# Side-chain swaps in a nanobody against a nuclease A inhibitor family protein

The target was a nuclease A inhibitor family protein from Cyanophyceae.

Target sequence: MINQVTENLKQTSHDLLMMSESEYPFEVVCWKDQAQEPLTNEKLLQLTSHPLETPIELVDLDYFFRNSAEEKEWHNEIQKQDVQKFQTMLKTLKHNLTDIQVYRLGTINIDVYIIGKTASGDLAGISTKVVET

Starting nanobody, numbered sequentially along the chain: QVQLQESGGGLVQAGGSLRLSCAASGSTSKIYLTGWYRQAPGKEREFVAAIDRRGRTNYADSVKGRFTISRDNAKNTVYLQMNSLKPEDTAVYYCAVVLYDDLDKMYWGQGTQVTVSS

Backbone model:
């Protein structure tokens, strides 16, 4: 059901922060009945209320989360738990969505949308923000 | 690029205290984590303490309760307060940073000598 996908995404993402030169939480995104046609750059910018000239970069899902979902030698127990939570979030995304793509909108202050298709014909996923100067 | 300058090392008697400083310059807004490592003669470099961007800290068991890592963001400086020093703490202490764009790469300072006499 649509509520179950959104609930699963919320439950695995709600206490995580995306680390960059800033820290931002994840928000759940659901665009009903939007998976029947390809998600064009123009449609994405309209759905997210961005100017049509906004730069868009496509990034692989595993690559985008490579630093969040991999244990490092310098991690303490809290950081290791965060890695496990990110790994669970990634599995949840892949289990609930197909054709997942990461969209990075803008420069310096970048809005990130991680969007795939649900079985019911929706576009869904999560969003966050990063700062890269 | 990031540059690190350690200071505050020296000679101290057992039971004494020292505070090490690591001042960072360059691309400091990209620092994800700052840590301290140490190396005694004839031994491998070992982890001492670290603090991340969120202020979460981690300590080696051998220094817990005696050492405190802290950060002054306005000065781009990380401190290691070392109390109740023991001769076993004698080592060269290195500051290291990890940048958010490559968490597998550490940038190291030149090191500062700490000598604890009995």
């Amino acid at each position: 059901m649509i509520n179950q996908v959104t609930e699963n995404l919320k439950q695995t993402s709600h206490d995580l922060l995306m680390m960059s030169e800033s820290e931002y939480p994840f928000e759940v995104v659901c665009w009903k009945d939007q998976a029947q046609e390809p998600l064009t750059n123009e449609k994405l910018l309209q759905l997210t209320s961005h100017p049509l000239e906004t730069p868009i970069e496509l990034v692989d899902l595993d690559y985008f989360f490579r630093n969040s979902a991999e244990e490092k030698e310098w991690h303490n127990e809290i950081q290791k738990q965060d890695v496990q939570k990110f790994q669970t979030m990634l599995k949840t995304l892949k289990h609930n969505l197909t054709d997942i793509q990461v969209y990075r909108l803008g420069t310096i202050n970048i809005d990130v949308y991680i969007i795939g298709k649900t079985a019911s014909g929706d576009l869904a996923g999560i969003s966050t923000k990063v700062v890269e100067t | 690029q990031v540059q690190l300058q350690e200071s505050g090392g020296g000679l101290v008697q057992a039971g004494g205290s020292l505070r090490l400083s690591c001042a960072a310059s360059g691309s400091t807004s990209k620092i994800y984590l700052t840590g301290w490592y140490r190396q005694a003669p004839g031994k491998e470099r070992e982890f001492v303490a670290a603090i991340d961007r969120r202020g979460r800290t981690n300590y080696a068991d051998s220094v817990k309760g005696r050492f405190t890592i802290s950060r002054d963001n306005a000065k781009n400086t990380v401190y290691l307060q070392m109390n109740s020093l023991k001769p076993e703490d004698t080592a060269v202490y290195y500051c290291a940073v990890v940048l958010y764009d490559d968490l597998d790469k550490m940038y190291w300072g030149q090191g500062t000598q700490v000598t604890v006499s009995s």

Structures and outcomes were computed rather than measured, so every verdict on binding is a prediction from a modeled interface.

## L33E and R54K

Combining L33E in CDR1 with R54K in CDR2 was predicted to be harmful, and the starting design remained the incumbent. Binder L33 had rested against target W74, while binder R54 had touched target M19 and formed a salt bridge with target E23. The variant could not be placed reliably. A charge beside the tryptophan may have been costly, but neither swap was tested alone.

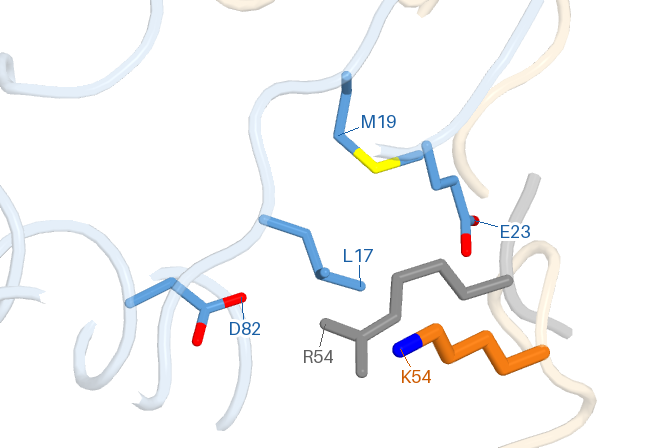
R54K near target L17, M19, E23 and D82, with the old side chain gray, the new one orange and target residues blue. Dashes in these pictures mark polar contacts in a single prediction; the text counts only contacts that most of the models share.

## D104Q

The CDR3 swap D104Q was predicted to be neutral and was not kept. The aspartate had paired with target K72 while lying near the like charge of target E70. Glutamine hydrogen-bonded to both and to target N67, so relief from repulsion may have offset the lost salt bridge.

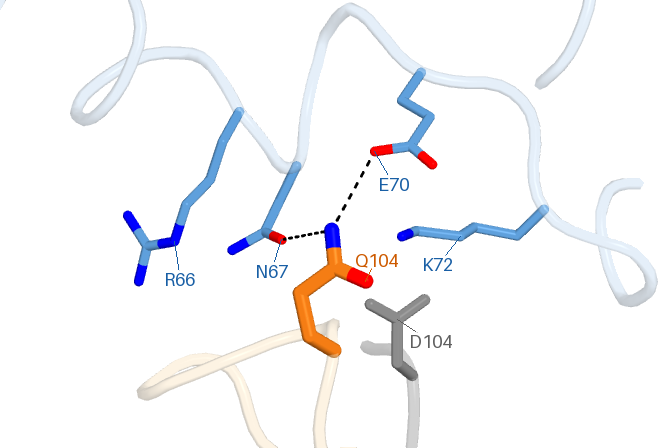
D104Q with target R66, N67, E70 and K72.

## R53G

R53G, in CDR2, was predicted to be harmless, leaving the incumbent in place. Arginine had hydrogen-bonded to the backbone of target S20 and E21, whereas glycine made no lasting contact. Those bonds appeared dispensable in this background.

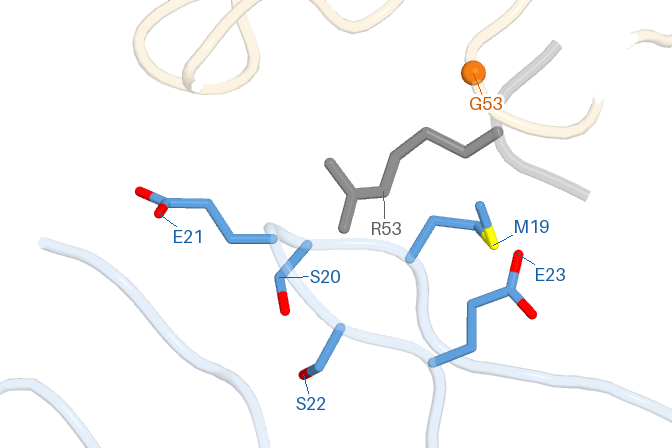
R53G beside the target loop from M19 to E23.

## V98T

The prediction for V98T in CDR3 was neutral, and valine stayed. It had packed against target W74, a contact that the similarly sized but more polar threonine did not maintain. This packing may have contributed little in the starting design.

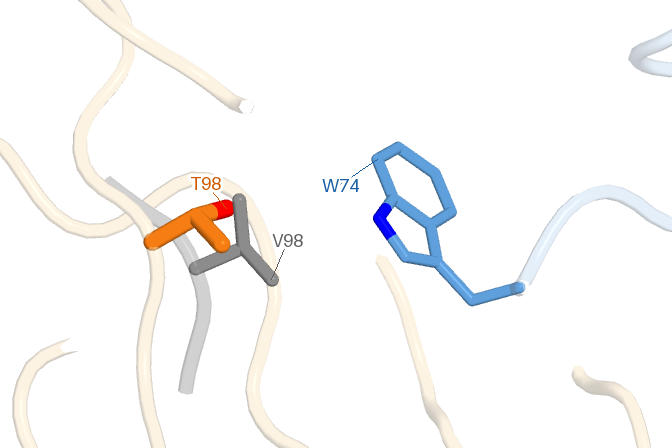
V98T next to target W74.

## Y32K and Y100N

Together, Y32K in CDR1 and Y100N in CDR3 were predicted to be deleterious and were dropped. Binder Y32 had lain against target M19 and W74, and binder Y100 against target S20, E21 and E132. No dependable pose emerged. Losing two aromatic surfaces was a plausible cause, although their shares could not be separated.

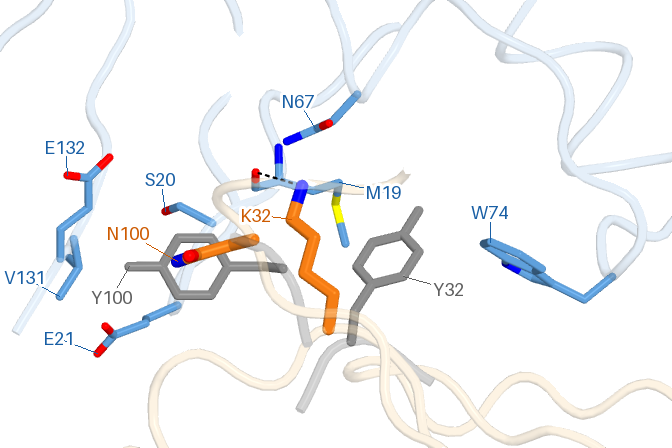
Y32K and Y100N among target M19, S20, E21, N67, W74 and E132.

## T28I and L33E

The CDR1 pair T28I and L33E was predicted to be harmful, so the incumbent stood. Binder T28 had made no persistent contact, while binder L33 had touched target W74. Both variants carrying L33E lacked a reliable pose, which cast suspicion on the glutamate without isolating its effect.

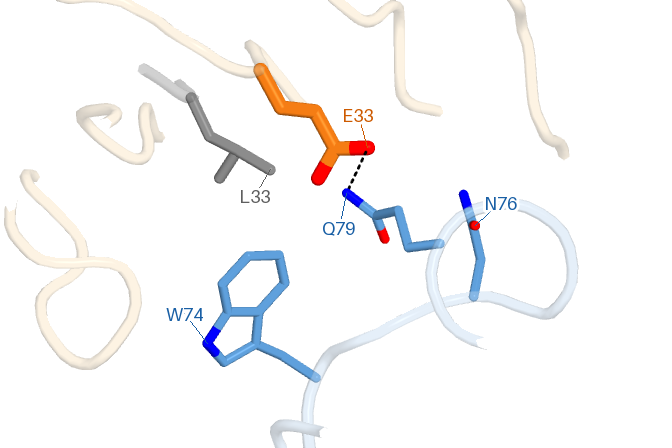
L33E with target W74, N76 and Q79.

## Y32W

Y32W in CDR1 was predicted to be neutral and was not adopted. Tryptophan packed against target M19 and W74 just as tyrosine had. The larger ring found no new partner, consistent with extra aromatic surface offering little here.

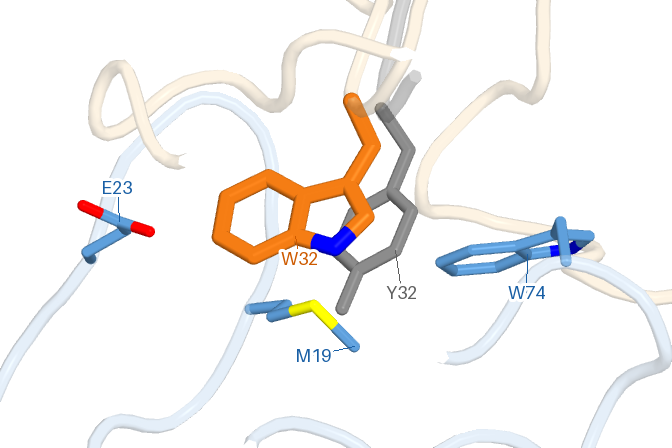
Y32W near target M19, E23 and W74.

## Y32V

At the same position, Y32V was predicted to be strongly beneficial, and this variant became the incumbent. Valine kept the contact with target M19 but gave up target W74, and the nanobody shifted. Binder framework residue F47 reached target N76, binder Y100 reached target M19, and binder R53 moved its packing from target E21 to E23. Binder R54 lost its salt bridge to target E23. The smaller hydrophobic side chain probably let the surrounding interface settle more favorably than either ring had.

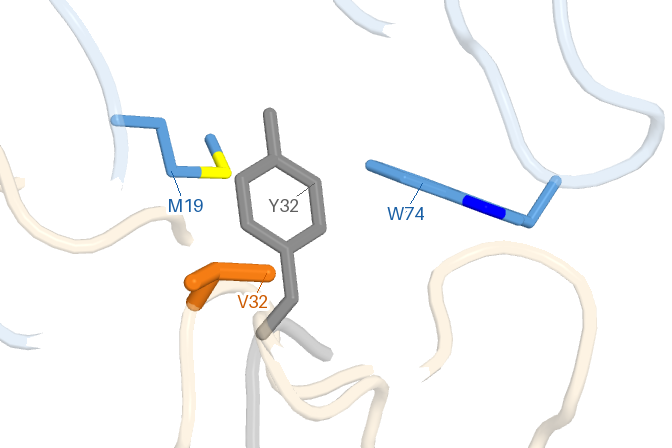
Y32V with target M19 and W74.

## L103Y

L103Y in CDR3 was predicted to be helpful and joined Y32V in the incumbent. Leucine had packed against target M19 and N67, with its backbone hydrogen-bonded to target W74. Tyrosine preserved these contacts, added packing against target K72 and W74, and hydrogen-bonded to target H75. A broad ring with a polar tip seemed well matched to this partly hydrophobic, partly polar surface.

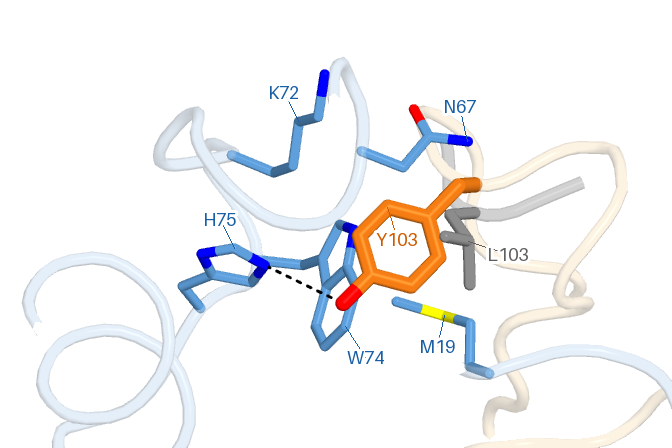
L103Y among target M19, N67, K72, W74 and H75.

## D52S

The CDR2 swap D52S was predicted to be very harmful and was discarded. Aspartate had only grazed target I78 and Q79, and serine held no stable contact. Elsewhere, binder Y103 lost its hydrogen bond to target H75, while binder R53 gained one to the backbone of target E21. These small changes did not explain so large a penalty.

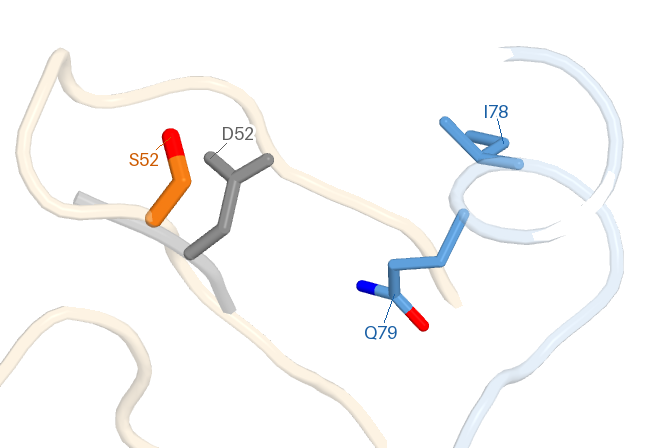
D52S beside target I78 and Q79.

## V98H

For V98H in CDR3, the prediction was strongly deleterious, and the incumbent was retained. Histidine packed against target W74 as valine had. However, binder L33 moved from that tryptophan to target Q79, and binder Y103 lost its backbone hydrogen bond to the tryptophan. The bulkier, more polar ring may have disturbed its neighbors.

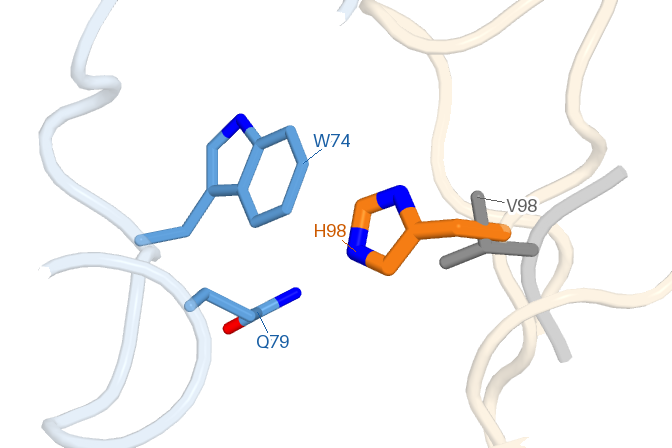
V98H with target W74 and Q79.

## D52S and R53K

A variant carrying D52S and R53K, both in CDR2, was predicted to be highly deleterious and was set aside. Serine hydrogen-bonded to target E23, and lysine contacted target E21 and S22 where arginine had engaged target S20 and E23. Binder S29 lost its bond to target E21, and binder R56 left target I78. Because D52S alone had been very harmful in the model, the lysine need not have caused the decline.

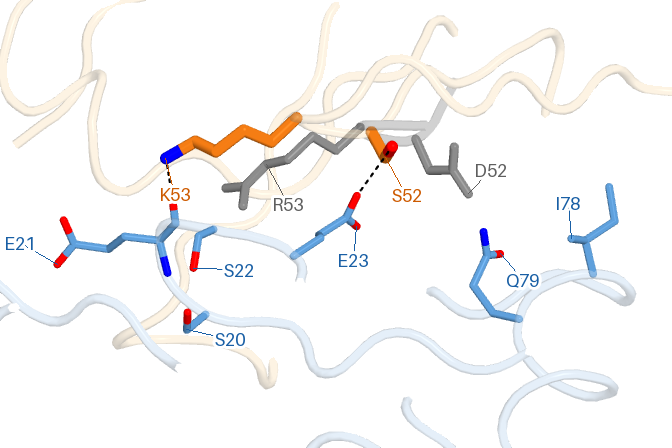
D52S and R53K with target S20 through E23, I78 and Q79.

## R56K and Y103N

Pairing R56K in CDR2 with Y103N in CDR3 was predicted to be very harmful, and neither was kept. Lysine still touched target I78 but lacked the arginine's salt bridge to target D82. Asparagine retained several of the tyrosine's partners but lost target M19 and H75. Either loss could have mattered.

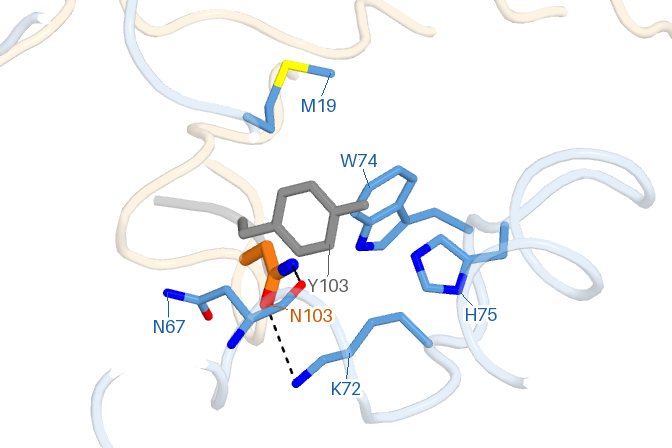
Y103N near target M19, N67, K72, W74 and H75.

## Y103R

On its own, the CDR3 swap Y103R was predicted to be strongly deleterious, so tyrosine stayed. Arginine packed against target N67 and W74 but no longer engaged target M19, K72 or H75, and binder F47 lost target N76. A flexible cation probably covered this surface less well than the ring, and may have been unwelcome near target K72.

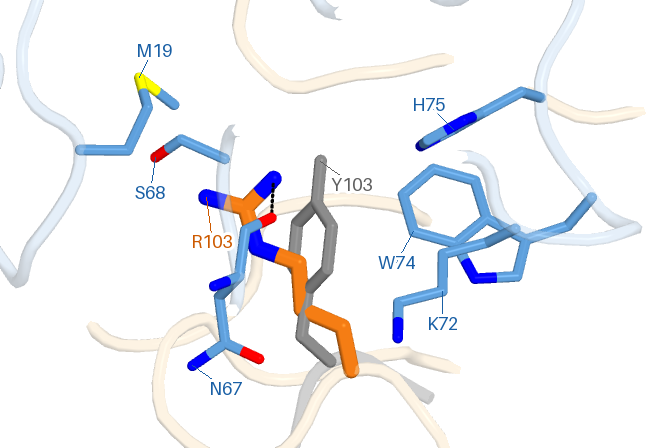
Y103R with target M19, N67, S68, K72, W74 and H75.

## R53K and Y100E

R53K in CDR2 and Y100E in CDR3 were jointly predicted to be very harmful and were not carried forward. Lysine kept the bond to the backbone of target S20 but lost packing against target E23. Tyrosine had covered target M19, S20 and E21, whereas glutamate packed only against S20 and lay near the acidic target residues E21 and E132. The pose also shifted. Repulsion and lost packing were likely contributors, though the swaps were not separated.

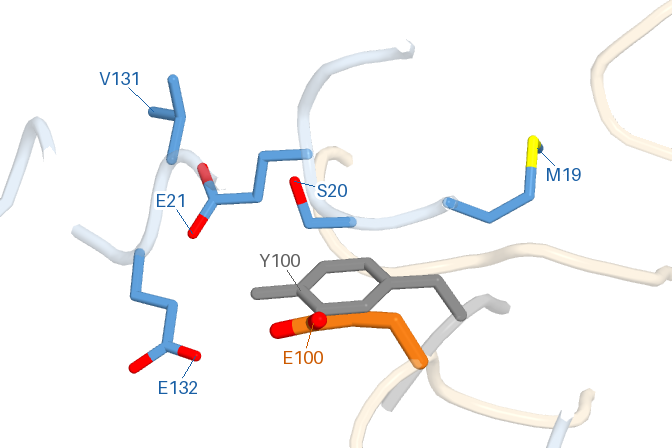
Y100E among target M19, S20, E21, V131 and E132.

## N58H and V98M

The prediction for N58H in CDR2 with V98M in CDR3 was severely deleterious, leaving the incumbent unchanged. Binder N58 had rested on target N76 and I78, and binder V98 on target W74. Either larger replacement might have crowded the interface, but the modeled placement was too uncertain to tell.

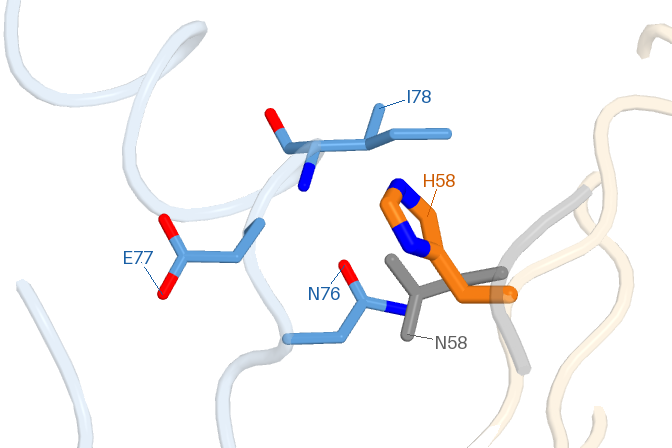
N58H beside target N76, E77 and I78.

## Y100D

Y100D in CDR3 was predicted to be highly harmful and was rejected. Aspartate hydrogen-bonded to the backbone of target E21 but lost the tyrosine's packing against target M19 and E21. Binder Y103 also lost target M19. This single swap supported the inference that a small acid was a poor substitute for a ring beside an already acidic loop.

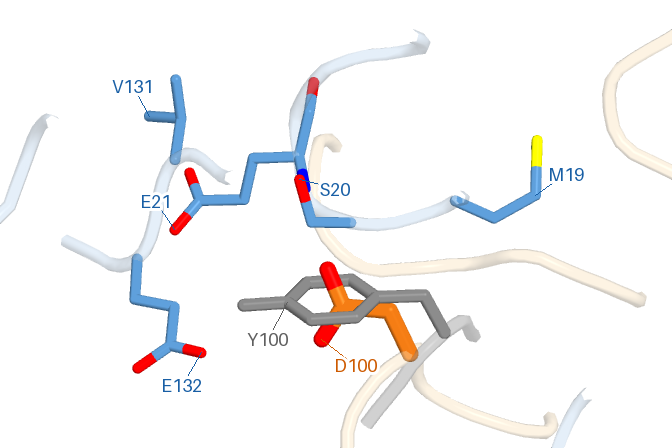
Y100D near target M19, S20, E21, V131 and E132.

## L33S and D101N

Combining L33S in CDR1 with D101N in CDR3 was predicted to be beneficial, and both entered the incumbent. Serine touched target W74 as leucine had. Binder D101 had lacked a steady partner, whereas asparagine used its backbone to hydrogen-bond to target R66 and N67. Binder F47 moved from target N76 to E73 and W74, and binder K30 bonded to the backbone of target T133. Reduced bulk or reduced negative charge might have helped, but neither swap could be credited alone.

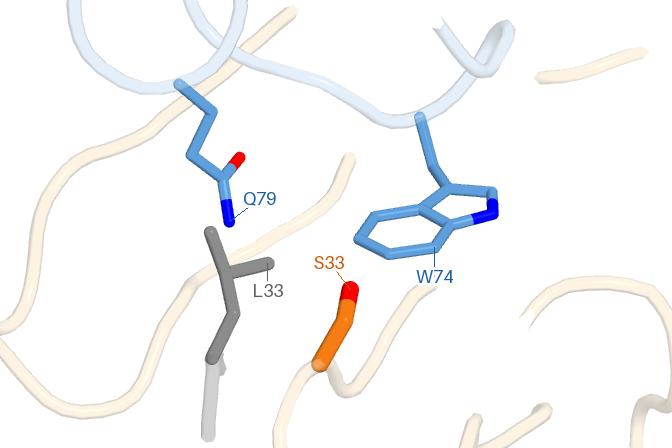
L33S with target W74 and Q79.

## Y32V, L33S, D101N and L103Y together

The best design overall carried these four swaps. It had a confidently modeled interface and was predicted to bind far better than the starting nanobody.

Final sequence: QVQLQESGGGLVQAGGSLRLSCAASGSTSKIVSTGWYRQAPGKEREFVAAIDRRGRTNYADSVKGRFTISRDNAKNTVYLQMNSLKPEDTAVYYCAVVLYNDYDKMYWGQGTQVTVSS

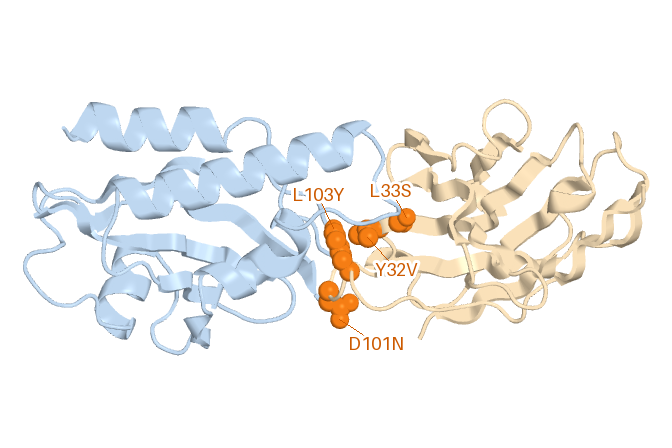
The final complex, with the target pale blue, the binder pale orange and side chains that differ from the start as orange spheres.

## What the predictions favored

The modeled interface centered on the target's M19 to E23 loop and its surface around N67, K72 and W74. The predictions favored tyrosine at binder positions 100 and 103, one ring for each patch. Binder position 32 did best with a compact hydrophobic valine against target M19. Around target W74, the favored binder had valine at 98 and serine at 33, the latter tested only alongside an uncharged asparagine at 101. Binder D52 was worth preserving despite its sparse contacts, whereas binder R53 and D104 each tolerated a swap in the starting background.

In the binder, the predictions argued against an acid at 100, arginine at 103, histidine at 98 and serine at 52. Glutamate at 33, methionine at 98 and asparagine at 103 were also suspect, on the weaker evidence of paired swaps. Overall, they favored modest side chains at 32, 33 and 98, aromatic coverage from CDR3, and no added negative charge near target E21 and E132.